Scientist: The target is a HEAT repeat domain-containing protein from a candidate division WOR-3 bacterium, possibly just one domain of it: MKISIKTDKETLLKILKDGDINKKMKILNKLGDLSEADKIKILLKILEDNSWYLREQATQELAKFGSRIVPRLKKLCNKGFWFTRAAACRTLGEIGDLEGLSTIITLLLNDTNPTVIKEIKMAIKKMAEKNGDNFFIKLKELKDTLDLKKDIYAVLIECLPAFKEKLKEIFEIG

The starting design is a 79-residue minibinder: NLLKEAKKAYKEYLKLLPKTNAEDPRLKKILKKMKKLAKKIKEEAAAAGSPTAGSAIDKVDAAKDASFVYYVLMFHLNQ

Co-folded model of the target and the binder:
């Protein structure tokens, strides 16, 4: 009987740090060997990889875990290269938990990278779609607590043109 | 040769990537070059009677990422 060697988290983290692309692409096939907690850690680390394909696969898998990974995604939104911040925002949008909304709005105000800004706008659209009226209740809260002004209103109109009247009401326009 | 061309293009991609964004025409140009290399591999494999149907190389045309294309190139060039 042959004993197979089980791949562990530490081995996969080393591959992500030092491995060539061939080894990195095989990580996706090894996720099933991990505990759920270790799988989440590897997937979050993949969001820091320079491969868009790996980040896209990790985004889809991470979204399945829902709200419990939102705090860790919020941290990634504020750290790293533009492609990590963009992937974190995309994943927050896929999850749709409004706990992420303040983070992506704050990033929208401060980030200058056009790809990050694009992903923030898409995440806002998805959060509004997934949450209905609760999105606007949260947005009103954030408008007051973050003192959001006309420049964010203009971006929100662009993101959510179907909700123009609701946005005018929240921002007290007209 | 194709291997050296692929490695050179990917090295350029990795140097440029952190300094830019997804819409940079320089990144798009590198991706296009790498897709042409993958097309050559596909054509050579077909001519040699070893078609690549159903493999990762079939996904190259839709790829938005030089790293994925490079993976495909290395898989087929390092046999």
């Amino acid at each position: 009987m042959k004993i197979s060697i089980k791949t562990d988290k530490e081995t996969l983290l080393k591959i992500l740090k030092d491995g060539d692309i061939n080894k990195k692409m095989k990580i996706l096939n090894k996720l099933g060997d991990l505990s759920e907690a270790d799988k989440i850690k590897i997937l979050l680390k993949i969001l820091e990889d320079n491969s868009w394909y790996l980040r896209e696969q990790a985004t889809q898998e991470l979204a399945k875990f829902g709200s419990r990974i939102v705090p860790r995604l919020k941290k990634l939104c504020n750290k790293g290269f533009w492609f990590t911040r963009a992937a974190a925002c995309r994943t927050l949008g896929e999850i749709g938990d409004l706990e992420g909304l303040s983070t992506i709005i704050t990033l929208l105000l401060n980030d200058t990278n056009p790809t990050v800004i694009k992903e923030i706008k898409m995440a806002i659209k998805k959060m509004a779609e997934k949450n209905g009226d609760n999105f606007f209740i949260k947005l009103k809260e954030l408008k007051d607590t973050l003192d959001l002004k006309k420049d964010i209103y203009a971006v929100l109109i662009e993101c959510l043109p179907a909700f123009k009247e609701k946005l005018k009401e929240i921002f007290e326009i007209g | 040769n194709l291997l050296k061309e692929a490695k050179k293009a990917y090295k350029e991609y990795l140097k440029l990537l952190p300094k830019t964004n997804a819409e940079d025409p320089r990144l798009k140009k590198i991706l296009k070059k790498m897709k042409k290399l993958a097309k050559k591999i596909k054509e050579e494999a077909a001519a040699a009677g070893s078609p690549t149907a159903g493999s990762a190389i079939d996904k190259v045309d839709a790829a938005k990422d030089a790293s994925f294309v490079y993976y495909v190139l290395m898989f087929h060039l390092n046999q």

Where does it sit?

Colleague: One part of the site includes the target's helical residues Ile21, Asn22 and Met25. Another runs from the target's loop residues Asn50 and Ser51 into Trp52 and Tyr53. The rest comprises its aromatic Phe81, Trp82 and Phe83, along with Asn113, Pro114, Thr115 and Lys118. All structures and outcomes here come from computational prediction, and none is measured.

Scientist: Take the starting design as the baseline. Is changing its Ser67 to Val favourable or unfavourable for binding?

Colleague: Strongly unfavourable, by prediction. Ser67, in the binder's fourth helix, rests against the target's Ser51, and the variant has no reliable placement on the target. Valine is bulkier and lacks the hydroxyl, but the contacts don't establish why that matters in this design.

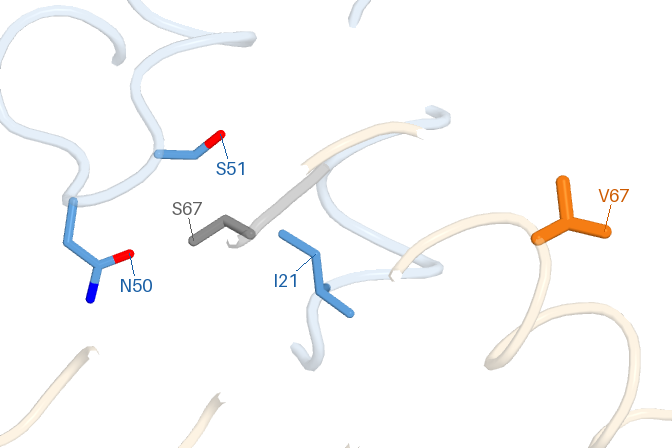
Ser67 to Val, overlaid on the baseline pose near target Ile21, Asn50 and Ser51, with the old side chain gray, the new one orange and target residues blue. Dashes in these pictures mark polar contacts in a single prediction; the description keeps to bonds found in a majority of the models.

Scientist: Gain, loss or no change from Tyr71 to Lys?

Colleague: A large predicted loss. Tyr71, a turn further along that helix, lies against the target's Ile21, Asn22 and Met25. With lysine, the binding arrangement becomes uncertain. A thin, charged chain is probably a poor replacement for a broad ring on this largely nonpolar patch.

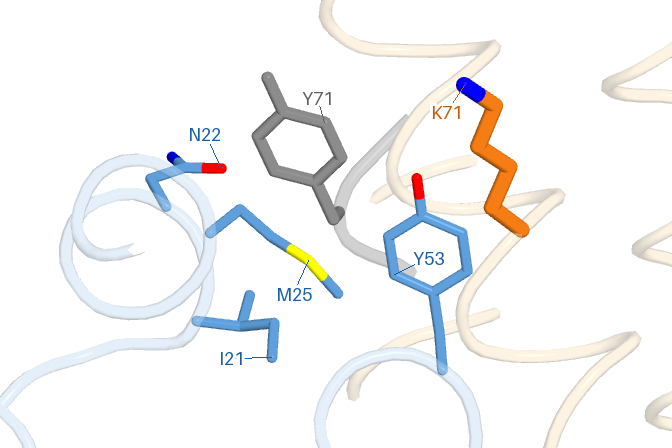
Tyr71 to Lys, overlaid on the baseline pose beside target Ile21, Asn22, Met25 and Tyr53.

Scientist: Is binding diminished in the Asn21 to Lys variant?

Colleague: Yes, it is predicted to fall sharply. The binder's Asn21 sits in a loop and touches the target's Pro114, while the variant has no dependable pose. Its neighbours in the binder, Thr20 and Ala22, make backbone hydrogen bonds with the target, and a long, positive side chain may unsettle that close fit.

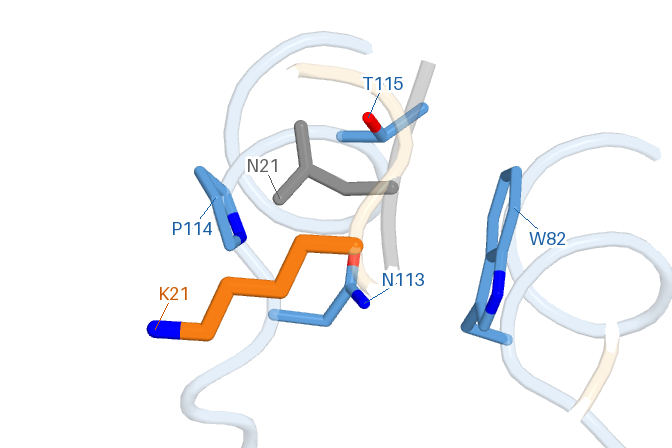
Asn21 to Lys, with target Trp82, Asn113, Pro114 and Thr115.

Scientist: I'm worried Leu17 to Ala might wreck binding. Should I be?

Colleague: Yes, binding is predicted to worsen. Leu17, in the binder's first helix, nestles against the target's Asn50, Trp82 and Phe83 and makes a backbone hydrogen bond with Trp82. The alanine variant cannot be placed with confidence. Its methyl group probably covers too little of those aromatic rings.

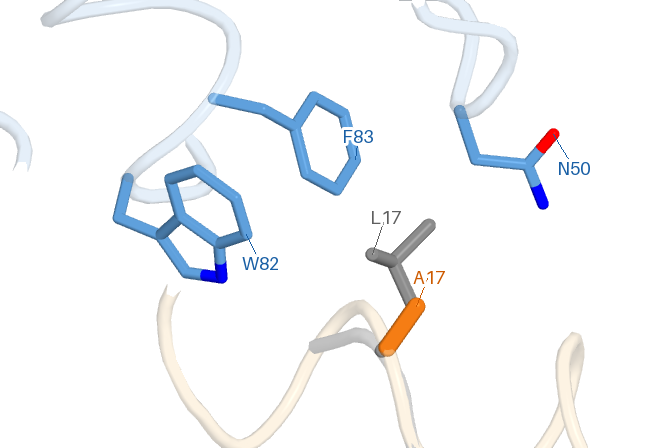
Leu17 to Ala, with target Asn50, Trp82 and Phe83.

Scientist: Does Tyr71 to His make this a better binder?

Colleague: No, a far worse one in the prediction. No convincing pose replaces the one in which tyrosine covers the target's Ile21, Asn22 and Met25. Histidine is aromatic, but smaller and more polar. Taken with lysine, this suggests the position needs a large, mostly nonpolar face.

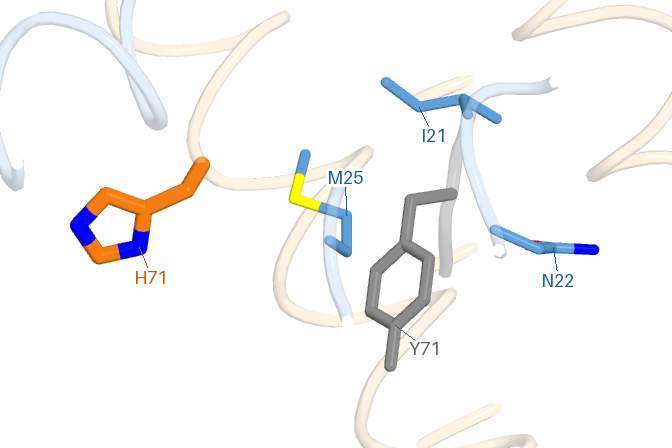
Tyr71 to His, overlaid on the baseline pose beside target Ile21, Asn22 and Met25.

Scientist: Would Glu23 to Gln strengthen the grip?

Colleague: No, the modelled grip is much weaker. The binder's loop residue Glu23 only grazes the target's Thr115 and Lys118, yet the variant has no trustworthy pose. Glutamine keeps the size and removes the charge, so attraction to Lys118 may matter, although such light contact doesn't explain so large a drop.

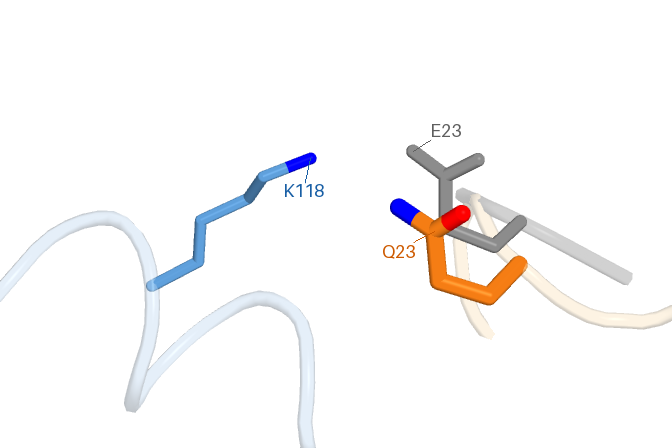
Glu23 to Gln, overlaid on the baseline pose near target Lys118.

Scientist: Is Leu17 to Lys favourable or unfavourable?

Colleague: It is predicted to be very unfavourable. Leucine's fit against the target's Asn50, Trp82 and Phe83 gives way to an uncertain placement. Lysine has length, but it is unbranched and its charged tip is costly to bury. With the alanine result, that points to a need for hydrophobic bulk.

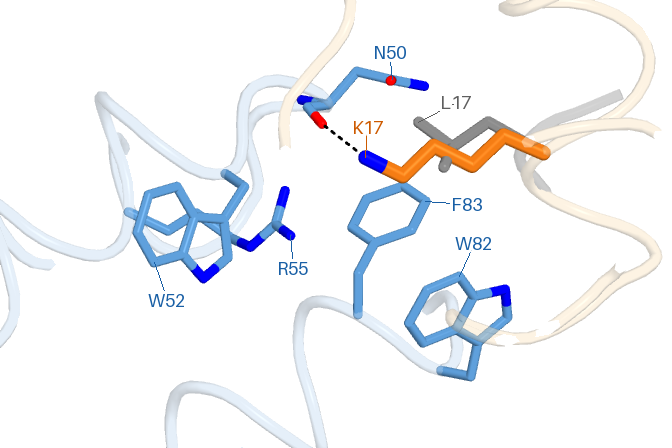
Leu17 to Lys, with target Asn50, Trp52, Arg55, Trp82 and Phe83.

Scientist: And Asp65 to Thr: gain, loss or no change?

Colleague: A heavy loss, as computed. Asp65, in a binder loop just before the fourth helix, lies against the target's Ser51 and Trp52. It hydrogen bonds to Ser51 and to the backbone of Trp52 and Tyr53. The variant finds no reliable pose. A carboxylate suits the exposed backbone amides at the start of a helix, and threonine's hydroxyl probably cannot stand in for it.

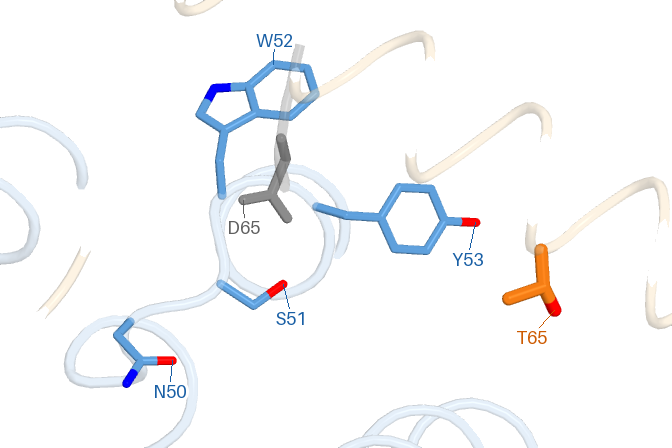
Asp65 to Thr, overlaid on the baseline pose beside target Asn50, Ser51, Trp52 and Tyr53.

Scientist: Does Asp65 to Pro diminish binding?

Colleague: Yes, predicted binding is greatly diminished, and again the placement is uncertain. Proline's side chain cannot hydrogen bond to the target's Ser51, Trp52 or Tyr53, and it constrains the loop. Since threonine also fares badly, the missing carboxylate is the likelier common cause.

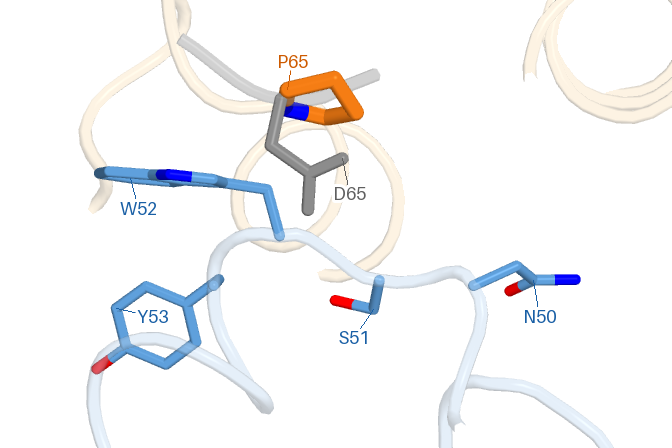
Asp65 to Pro, overlaid on the baseline pose beside target Asn50, Ser51, Trp52 and Tyr53.

Scientist: Should I worry that Phe75 to Glu might spoil binding?

Colleague: No, it is predicted to enhance binding greatly. Phe75, in the binder's fourth helix, makes no consistent contact with the target, whereas glutamate hydrogen bonds to the target's Asn22. The benefit plausibly comes from trading an idle hydrophobic ring for a polar group that reaches a partner. This variant becomes the baseline.

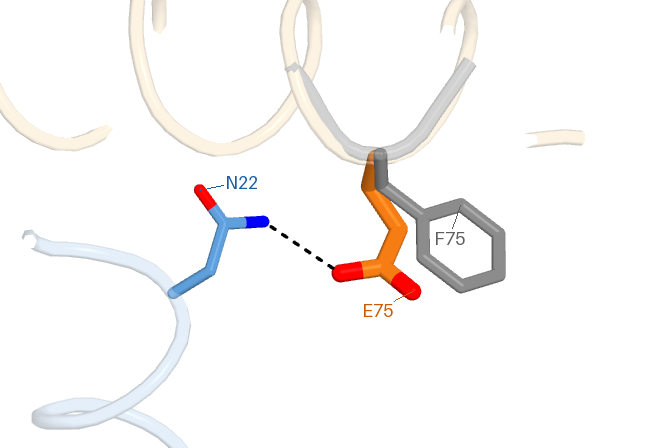
Phe75 to Glu, with target Asn22.

Scientist: With Glu75 in place, does Ser67 to Val make a better binder?

Colleague: No, the prediction is for a much worse one. Serine still touches the target's Ser51, and valine again leaves the pose unresolved. Glu75 alone evidently does not make the design tolerate this substitution.

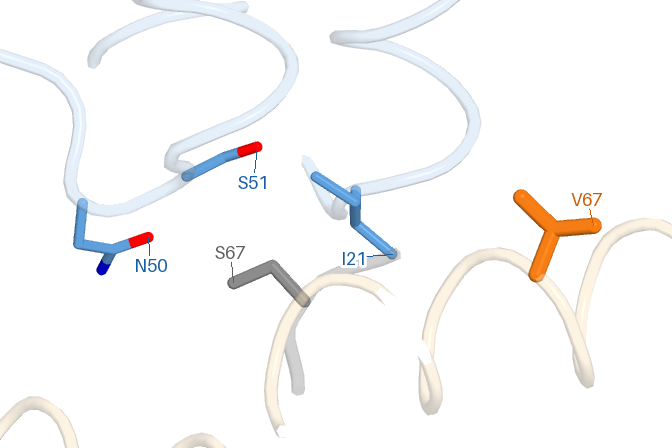
Ser67 to Val, overlaid on the Glu75 baseline pose near target Ile21, Asn50 and Ser51.

Scientist: Would Lys42 to Leu strengthen the hold on the target?

Colleague: Yes, it strengthens predicted binding. Position 42 is in the binder's second helix, and neither residue there keeps any contact with the target. Elsewhere, the binder's Ser67 gains contact with target Ile21, its Phe68 with target Met25, and its Tyr71 forms a backbone hydrogen bond with target Asn22. The binder's Leu14 loses contact with target Asn50. Leucine may firm up the binder's fold and so seat the fourth helix better, but that is an inference. The baseline now carries both Leu42 and Glu75.

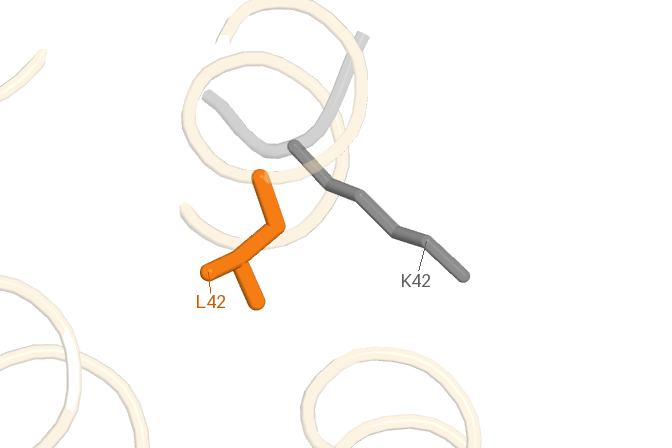
Lys42 to Leu, with no target residue close enough to be drawn.

Scientist: Is Asn21 to His favourable or unfavourable?

Colleague: Neither; it looks neutral in the prediction. Histidine rests on the target's Pro114 just as asparagine does. Both are fairly compact and mostly uncharged, which may be why they fit where lysine does not, though the lysine result comes from an earlier baseline. Asn21 stays.

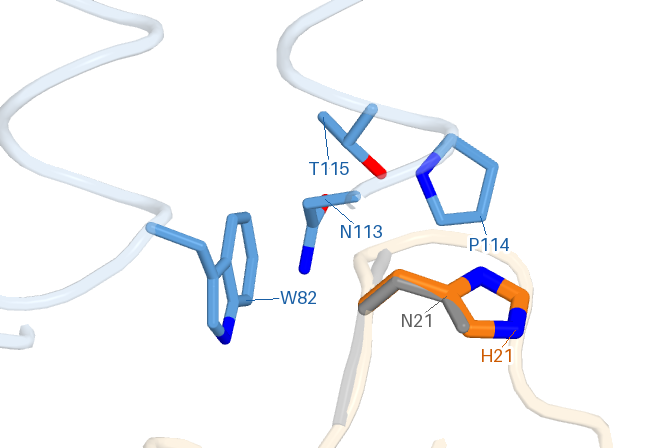
Asn21 to His, with target Trp82, Asn113, Pro114 and Thr115.

Scientist: Gain, loss or no change from Glu75 to Asp?

Colleague: Essentially no predicted change. Glutamate touches and hydrogen bonds to the target's Asn22, while the shorter aspartate hardly reaches it. The binder's Ser67 also loses contact with target Ile21. So that hydrogen bond seems dispensable here, and the earlier gain may owe more to adding negative charge or removing phenylalanine. Glu75 stays.

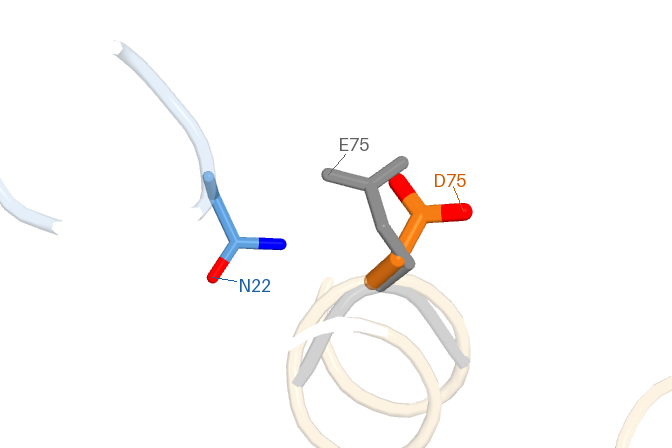
Glu75 to Asp, with target Asn22.

Scientist: On this baseline, with Leu42 and Glu75, does Ser67 to Val diminish binding?

Colleague: No, predicted binding is about the same. Serine touches the target's Ile21 and Ser51, while valine touches its Asn50 and Ser51. The binder's Leu14 regains target Asn50, its Met74 meets target Ile21, and its Asp65 hydrogen bonds to the backbone of target Tyr53. In exchange, the binder's Tyr71 and Glu75 lose their hydrogen bonds with target Asn22. Leu42 is the only difference from the previous valine variant, so it appears to let the interface absorb the change. Ser67 stays.

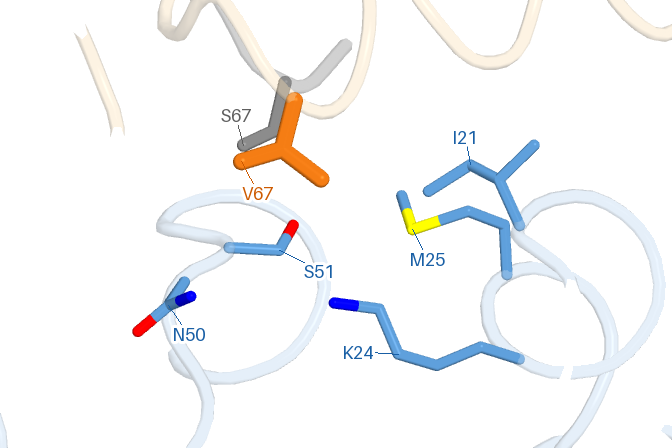
Ser67 to Val, with target Ile21, Lys24, Met25, Asn50 and Ser51.

Scientist: Which design is best overall, and what does this target want?

Colleague: The best combines Phe75 to Glu with Lys42 to Leu. It has a confidently modelled interface and is predicted to bind far better than the start: NLLKEAKKAYKEYLKLLPKTNAEDPRLKKILKKMKKLAKKILEEAAAAGSPTAGSAIDKVDAAKDASFVYYVLMEHLNQ

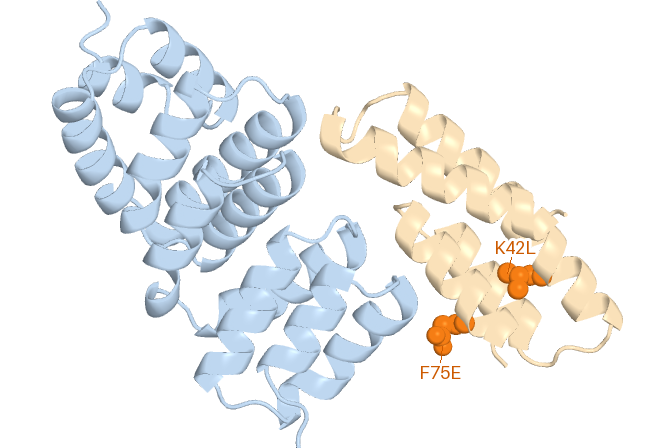
The final complex, with the target pale blue, the binder pale orange and the side chains that differ from the start as orange spheres.

Colleague: The predictions favour hydrophobic bulk at binder position 17, against the target's Trp82 and Phe83, and a broad ring like tyrosine at 71, over its Ile21 and Met25. They favour aspartate at 65 for hydrogen bonding to the target backbone at Trp52. In the binder loop beside the target's Pro114 and Lys118, asparagine or histidine suits position 21, and glutamate is preferred to glutamine at 23.

An acidic residue at binder position 75, near the target's Asn22, is favoured over phenylalanine, and leucine at 42 seems to help indirectly. Serine is the safer choice at 67, where valine is tolerated only alongside Leu42. The predictions argue against lysine at 17, 21 or 71, against smaller side chains at 17 or 71, and against giving up the carboxylate at 65.